Q: What chemical problem does this site on small ubiquitin-related modifier 2 (SUMO2) pose for a nanobody?

A: It mixes grease with charge. A strand and a helix of the target present hydrophobic Val30, Phe32, Ile34 and Leu43 among basic Lys33, Lys35, Lys42, Lys45 and Arg50, with acidic Glu49 nearby. A binder has to cover the nonpolar surface without stranding those charges. All structures and binding effects here come from computation, not measurement.

Q: The target is: MADEKPKEGVKTENNDHINLKVAGQDGSVVQFKIKRHTPLSKLMKAYCERQGLSMRQIRFRFDGQPINETDTPAQVKLHCLRKLSYVYRSQ

The starting nanobody, numbered sequentially rather than by an antibody scheme, is: QVQLQESGGGLVQAGGSLRLSCKASGIFSDDVLITWYRQAPGKERELVALIEDDTIEYTVDSVKGRFTISRDNVQNTVYLEMNNLKPEDTAVYYCNARDEDSGKHYWGQGTQVTVSS

Predicted complex (target, then binder):
């Protein structure tokens, strides 16, 4: 009989979370726990709910570059504790 | 057509723990954002924690490390595990669901949490 490996509650192959920060226009920083393959539109939605903002009013940026709503942390190589920002879409 | 029901509130001594449940009925998309709010007497309703699917979680700084939000997709239930409770956590706790398609918010009726010193 094959011996079973010890079960560790954290050894799921798809349980790859990181903590990302979102910087507000007022200098505040909000931190979210997110899976690496989650579309960043879900982060934007959660952030807007937290802040009382409209998703139509803002666009997320990383390192000053706009990011697409369908991008994931893995695709844009976001690491834990990296900081996103946003700008208003008035332009 | 969407209904939310909170449960698990009660009276507890400071330092104690409670687990709140938010059971959703009526089906919306897998992308539903569930949020816990609380409202103390004489204060405005404030956000405490949120979860979207099992992919995004957030908890406000004032309760970080003490409150944990989680979701059971089989039971269609979101939990708020509250540890090391303080008198300032006394409030009616509400869960809220946002339907992605309509943009509407749905509220439960709330569950009272009272923390005595």
């Amino acid at each position: 009989m094959a011996d079973e490996k010890p079960k560790e509650g954290v050894k799921t192959e798809n349980n790859d979370h990181i903590n990302l920060k979102v910087a507000g226009q007022d200098g505040s920083v909000v931190q979210f726990k997110i899976k690496r393959h989650t579309p960043l539109s879900k982060l934007m939605k959660a952030y807007c709910e937290r802040q009382g903002l409209s998703m139509r009013q803002i666009r997320f940026r990383f390192d000053g570059q706009p990011i697409n709503e369908t991008d994931t942390p893995a695709q844009v190589k976001l690491h834990c504790l990296r900081k996103l920002s946003y700008v208003y879409r008035s332009q | 057509q969407v209904q939310l029901q909170e449960s698990g509130g009660g009276l507890v001594q400071a330092g104690g723990s409670l687990r709140l449940s938010c059971k959703a009925s009526g089906i919306f998309s897998d992308d539903v954002l569930i949020t816990w709010y609380r409202q103390a007497p004489g204060k405005e309703r404030e956000l405490v924690a949120l979860i979207e699917d099992d992919t995004i979680e957030y908890t406000v700084d004032s309760v970080k490390g003490r409150f944990t939000i989680s979701r059971d997709n089989v039971q269609n239930t979101v939990y708020l595990e509250m540890n090391n409770l303080k008198p300032e956590d006394t409030a009616v706790y509400y869960c809220n669901a946002r339907d992605e398609d309509s943009g509407k918010h749905y509220w439960g009726q709330g569950t009272q949490v009272t923390v005595s010193s």

What does Asp31Glu do in its CDR1?

A: Asp31 forms a salt bridge with the target's Lys42. The mutant is predicted to bind about as well as the start, which remains the current lead. Glu31 still touches Lys42 without the bridge, so that exact pairing seems dispensable.

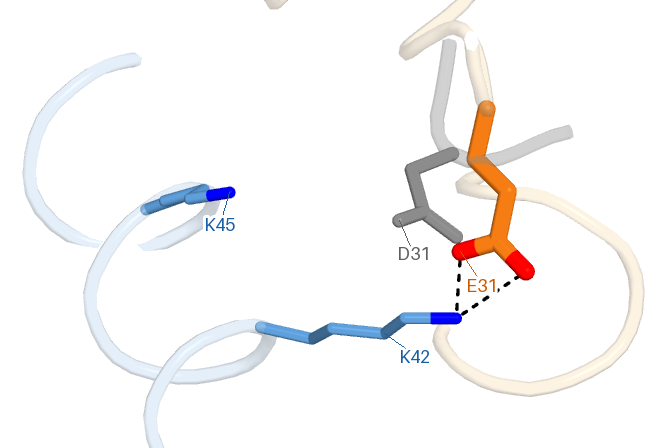
Asp31Glu near target Lys42 and Lys45, with the old side chain gray, the new one orange and target residues blue. Dashes in these pictures mark polar contacts in a single prediction; the text goes by what most predictions agree on, which may be fewer bonds.

Q: And Asp31Phe, at the same contact with Lys42?

A: It is predicted to bind worse and is dropped. Its placement is uncertain, but a bulky nonpolar ring probably suits this lysine-rich spot less than either acid.

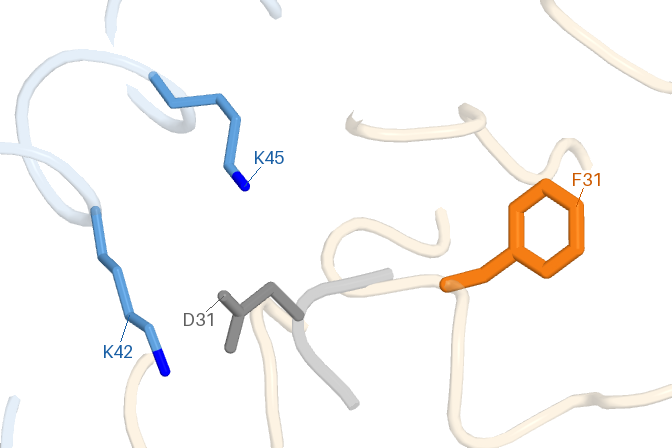
Asp31Phe, overlaid on the earlier pose, with target Lys42 and Lys45.

Q: What about Thr55Ile in CDR2?

A: Thr55 rests against the target's Thr38 and shares a main-chain hydrogen bond with Lys35. Predicted binding is worse, so threonine stays. No reliable pose emerges; a purely hydrophobic side chain may be unwelcome beside the lysines.

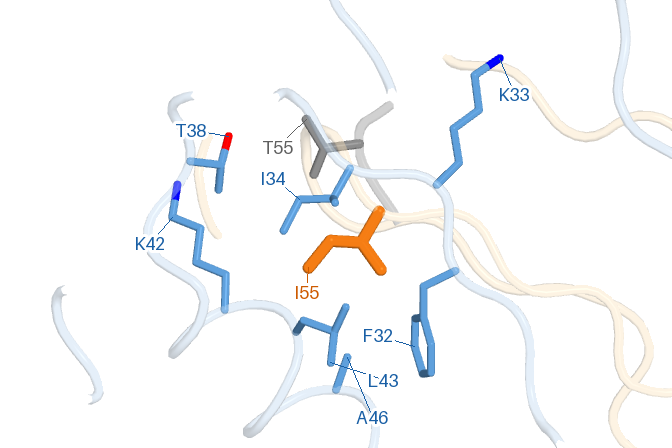
Thr55Ile with target residues including Ile34, Thr38 and Lys42.

Q: How does Glu52Arg fare?

A: Glu52, also in CDR2, lies against the target's Lys42. The mutant is predicted to bind worse and is set aside. Its geometry is unsettled, though repulsion between arginine and lysine is a plausible cause.

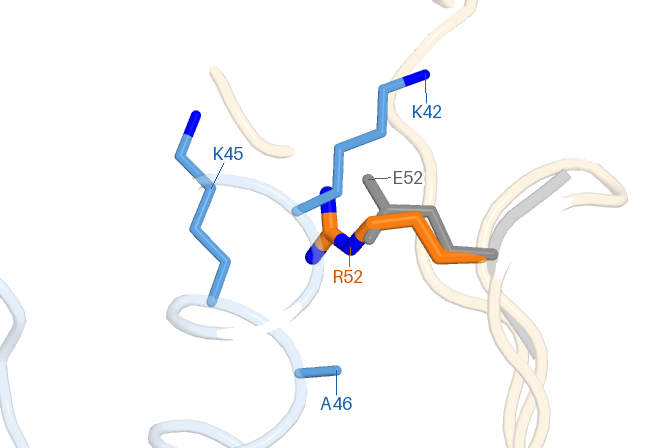
Glu52Arg with target Lys42, Lys45 and Ala46.

Q: What happens with Leu33Phe in CDR1?

A: Leu33 touches Glu49 on the target's helix. Predicted binding is essentially unchanged, and leucine stays. With no dependable pose, the ring's contacts are unknown.

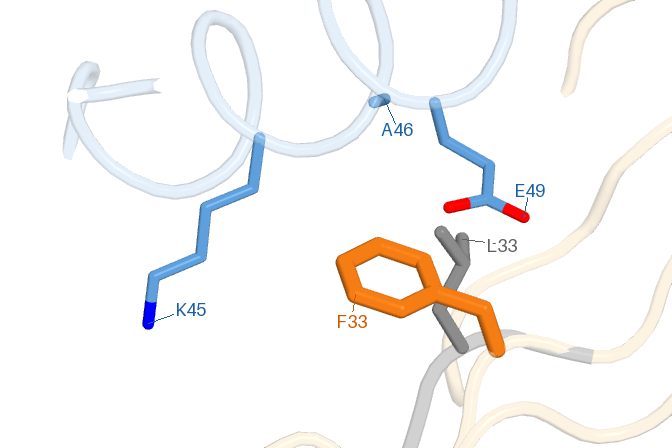
Leu33Phe with target Lys45, Ala46 and Glu49.

Q: And Asp54Pro in CDR2?

A: Asp54 makes a salt bridge with the target's Lys35. This mutant is predicted to bind worse and is not kept. Its pose is uncertain, but proline removes a polar group and constrains the backbone, which might distort the loop.

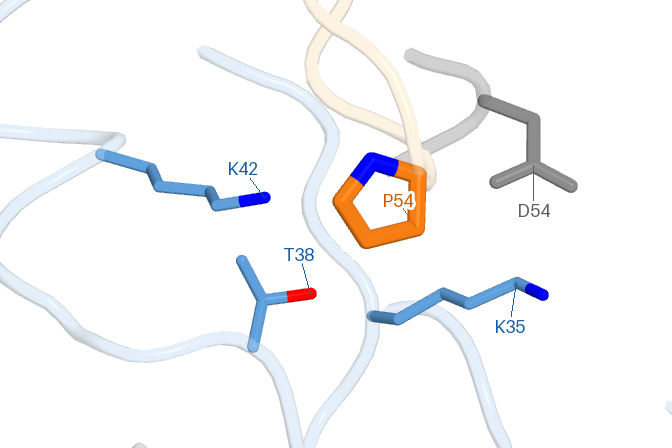
Asp54Pro with target Lys35, Thr38 and Lys42.

Q: What does Ile56Gly do?

A: Ile56 of CDR2 sits between the target's strand and helix, against Ile34, Thr38, Lys42 and Leu43. With glycine, the nanobody is predicted to bind worse, so isoleucine remains. No trustworthy pose results; presumably the hydrophobic groove is left unfilled.

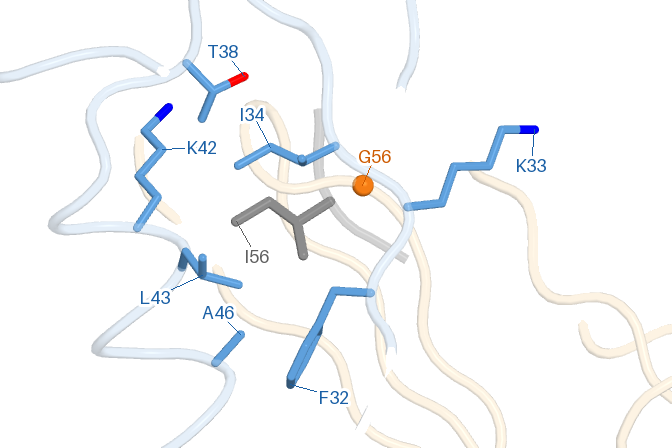
Ile56Gly, overlaid on the earlier pose, with target residues including Ile34, Thr38, Lys42 and Leu43.

Q: What about Thr55Asp, where threonine meets the target's Thr38 and the main chain of Lys35?

A: It is predicted to bind better and becomes the current lead. Asp55 keeps both contacts and adds salt bridges to Lys35 and Lys42, while the binder's Leu33 gains contact with target Ala46. A carboxylate between the lysines likely supplies what threonine and isoleucine cannot.

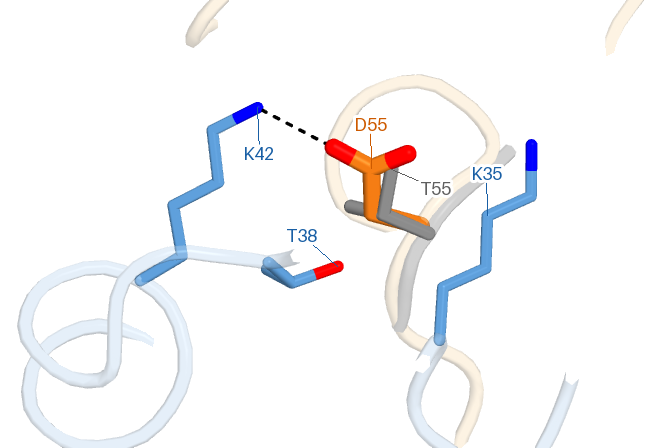
Thr55Asp with target Lys35, Thr38 and Lys42.

Q: On that background, what does Asp54Glu do?

A: Asp54 pairs with the target's Lys35. The longer acid is predicted to bind worse and is discarded. Glu54 loses the salt bridge and makes a backbone hydrogen bond with target His17. Retaining the charge is apparently not enough.

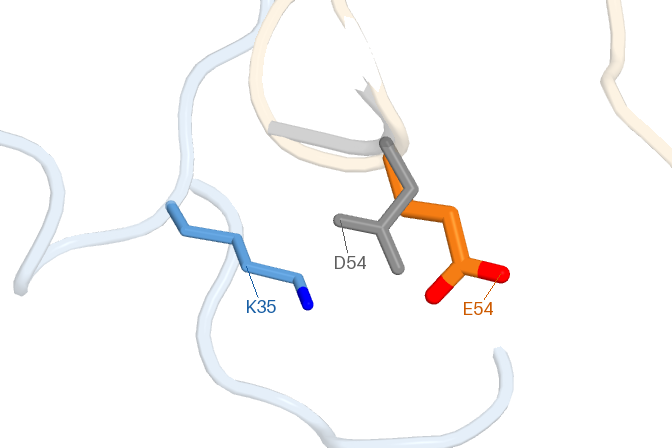
Asp54Glu with target Lys35.

Q: And Tyr58Val in CDR2?

A: Tyr58 covers the target's Val30, Phe32 and Arg50, and hydrogen-bonds to that arginine. The mutant is predicted to bind far worse, leaving the current lead in place. It cannot be placed reliably, but valine probably lacks the reach and polar group to serve this patch.

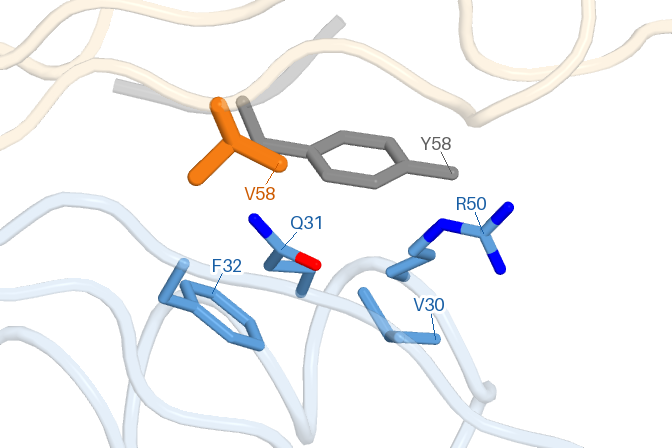
Tyr58Val with target Val30, Gln31, Phe32 and Arg50.

Q: How does Ile56Val + Tyr58His compare?

A: In the current lead, Ile56 touches the target's Phe32, Ile34, Thr38, Lys42 and Leu43, while Tyr58 meets Val30, Phe32 and Arg50. The pair is predicted to bind better and takes over as the current lead. Val56 keeps those neighbors except Thr38. His58 preserves tyrosine's contacts and adds a hydrogen bond to the backbone of target Gln31, and the binder's Leu50 now reaches Arg50. Smaller side chains may let the loop seat more closely, but neither change can be credited alone.

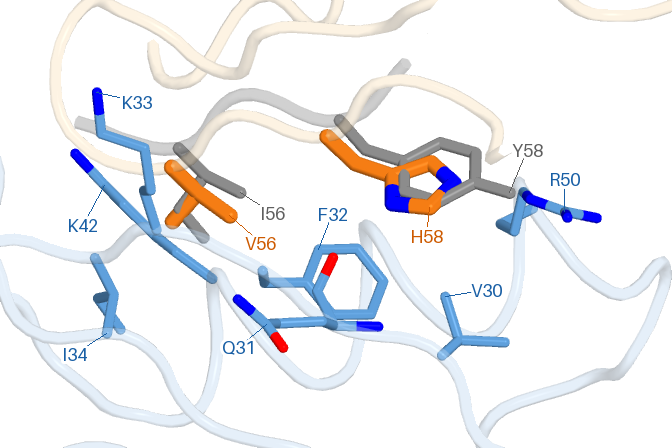
Ile56Val + Tyr58His with target residues including Val30, Gln31, Phe32, Ile34, Lys42 and Arg50.

Q: What does Leu50Trp do?

A: The binder's Leu50, in CDR2, leans on the target's Arg50. Predicted binding is far worse, and leucine is retained. No credible pose is available; the large indole may simply not fit.

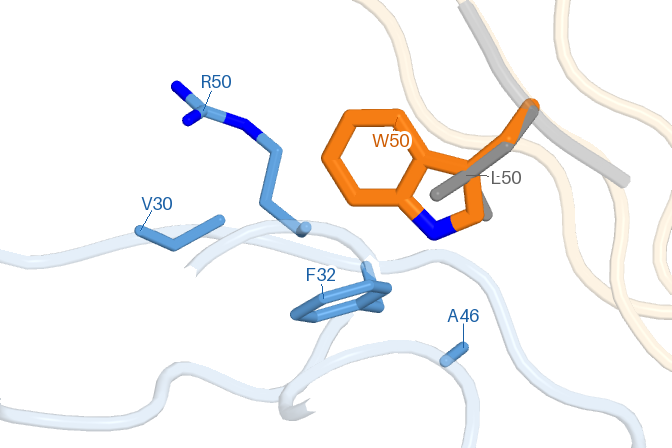
Leu50Trp, overlaid on the earlier pose, with target Val30, Phe32, Ala46 and Arg50.

Q: And Val56Leu?

A: Val56 nestles against the target's Phe32, Ile34, Lys42 and Leu43. The mutant is predicted to bind worse, so valine stays. Leu56 touches the same residues, but the binder's Leu50 loses target Arg50, while its Asp54 gains a backbone hydrogen bond with His17. The groove may prefer a beta-branched shape, which also suits a strand-like backbone.

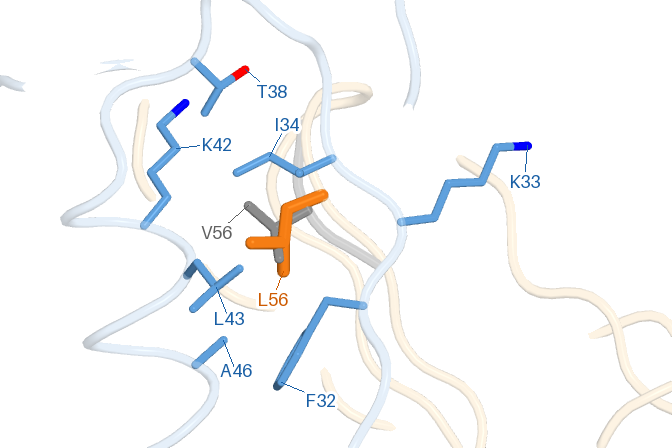
Val56Leu with target residues including Phe32, Ile34, Lys42 and Leu43.

Q: What about Glu57Met in CDR2?

A: Glu57 lies along the target's Lys33, their main chains hydrogen-bonded, without a salt bridge. Methionine is predicted to bind better, giving a new current lead. Met57 keeps those contacts and also touches target His17, with which the binder's Asp54 gains a backbone hydrogen bond. A flexible nonpolar chain probably covers the histidine and the lysine's hydrocarbon stem better than an unpaired acid.

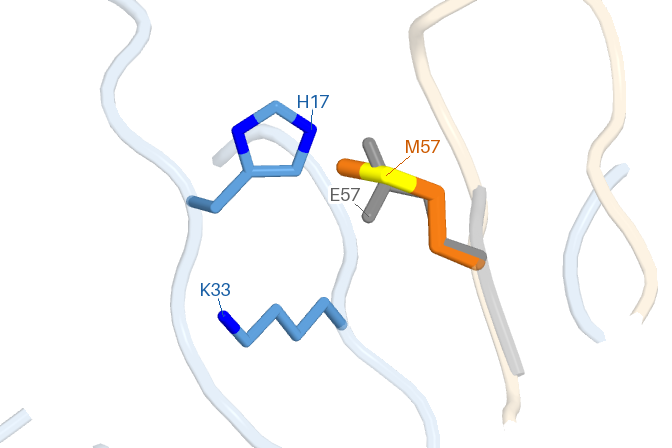
Glu57Met with target His17 and Lys33.

Q: How does Asp55Gly fare?

A: Asp55 bridges the target's Lys35 and Lys42, touches Thr38 and bonds to the Lys35 main chain. The mutant is predicted to bind far worse and is dropped. Its pose is unresolved, but glycine cannot form the salt bridges and may loosen the loop.

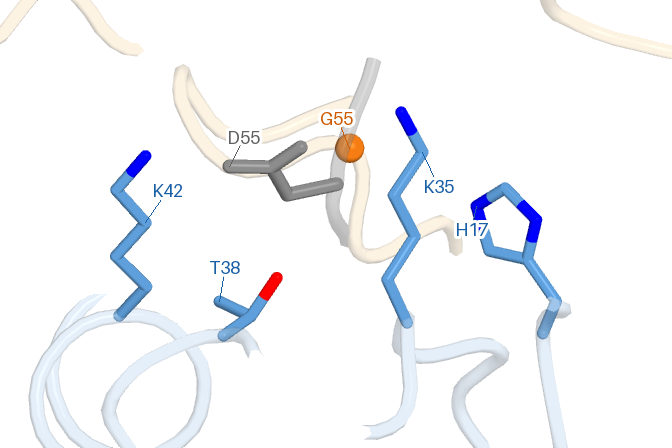
Asp55Gly, overlaid on the earlier pose, with target His17, Lys35, Thr38 and Lys42.

Q: And Asp54Gln?

A: Asp54 now has both the salt bridge to target Lys35 and the backbone hydrogen bond with His17. Glutamine is predicted to bind about equally well, and the current lead stands. Gln54 keeps only the His17 bond, so the bridge looks optional here. The contacts do not explain why glutamate fared worse, though it was in an earlier background.

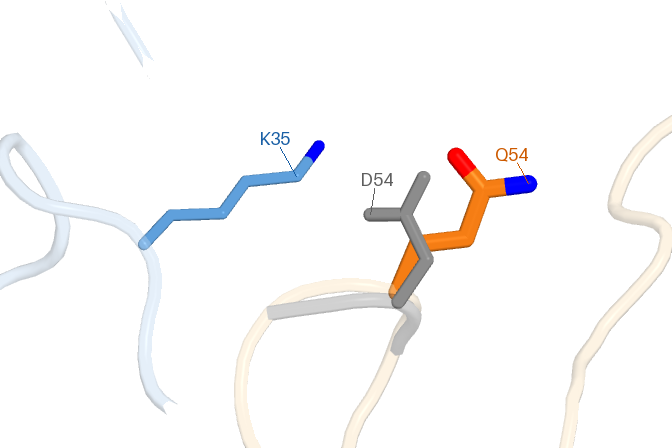
Asp54Gln with target Lys35.

Q: Which design is best overall?

A: The one carrying Thr55Asp + Ile56Val + Glu57Met + Tyr58His. It is predicted to bind far better than the start, with moderate confidence in the modelled interface.

Its sequence is: QVQLQESGGGLVQAGGSLRLSCKASGIFSDDVLITWYRQAPGKERELVALIEDDDVMHTVDSVKGRFTISRDNVQNTVYLEMNNLKPEDTAVYYCNARDEDSGKHYWGQGTQVTVSS

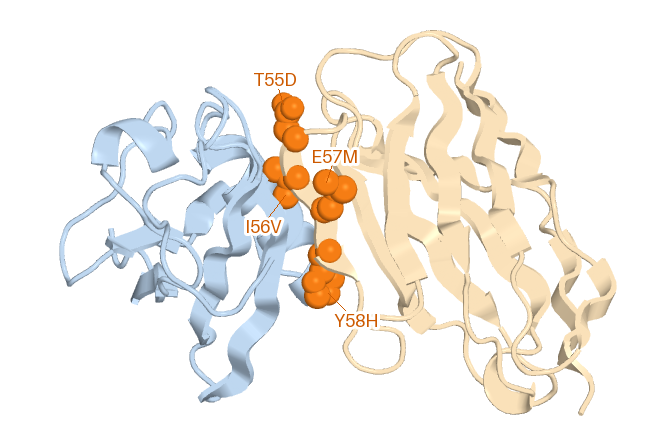
The final complex, with the target pale blue, the binder pale orange and side chains that differ from the start as orange spheres.

Q: What does this target want from a binder?

A: The predictions favor a CDR2 that pairs its main chain with the target's Lys33 and Lys35, with binder positions 55 to 58 carrying the interface. They favor aspartate at 55 between Lys35 and Lys42, a beta-branched hydrophobic residue at 56 in the groove, methionine at 57 over His17 and Lys33, and a hydrogen-bonding ring at 58 against Val30, Phe32 and Arg50. Valine at 56 and histidine at 58 are supported as a pair.

Around that core, the modelled binder's Asp31 and Asp53 pair with target Lys42, its Arg98 with Glu49 and its Glu100 with Lys45, although changes at 53, 98 and 100 are untested. The predictions disfavor phenylalanine at 31, tryptophan at 50, arginine at 52, proline or glutamate at 54, isoleucine or glycine at 55, glycine or leucine at 56, and valine at 58.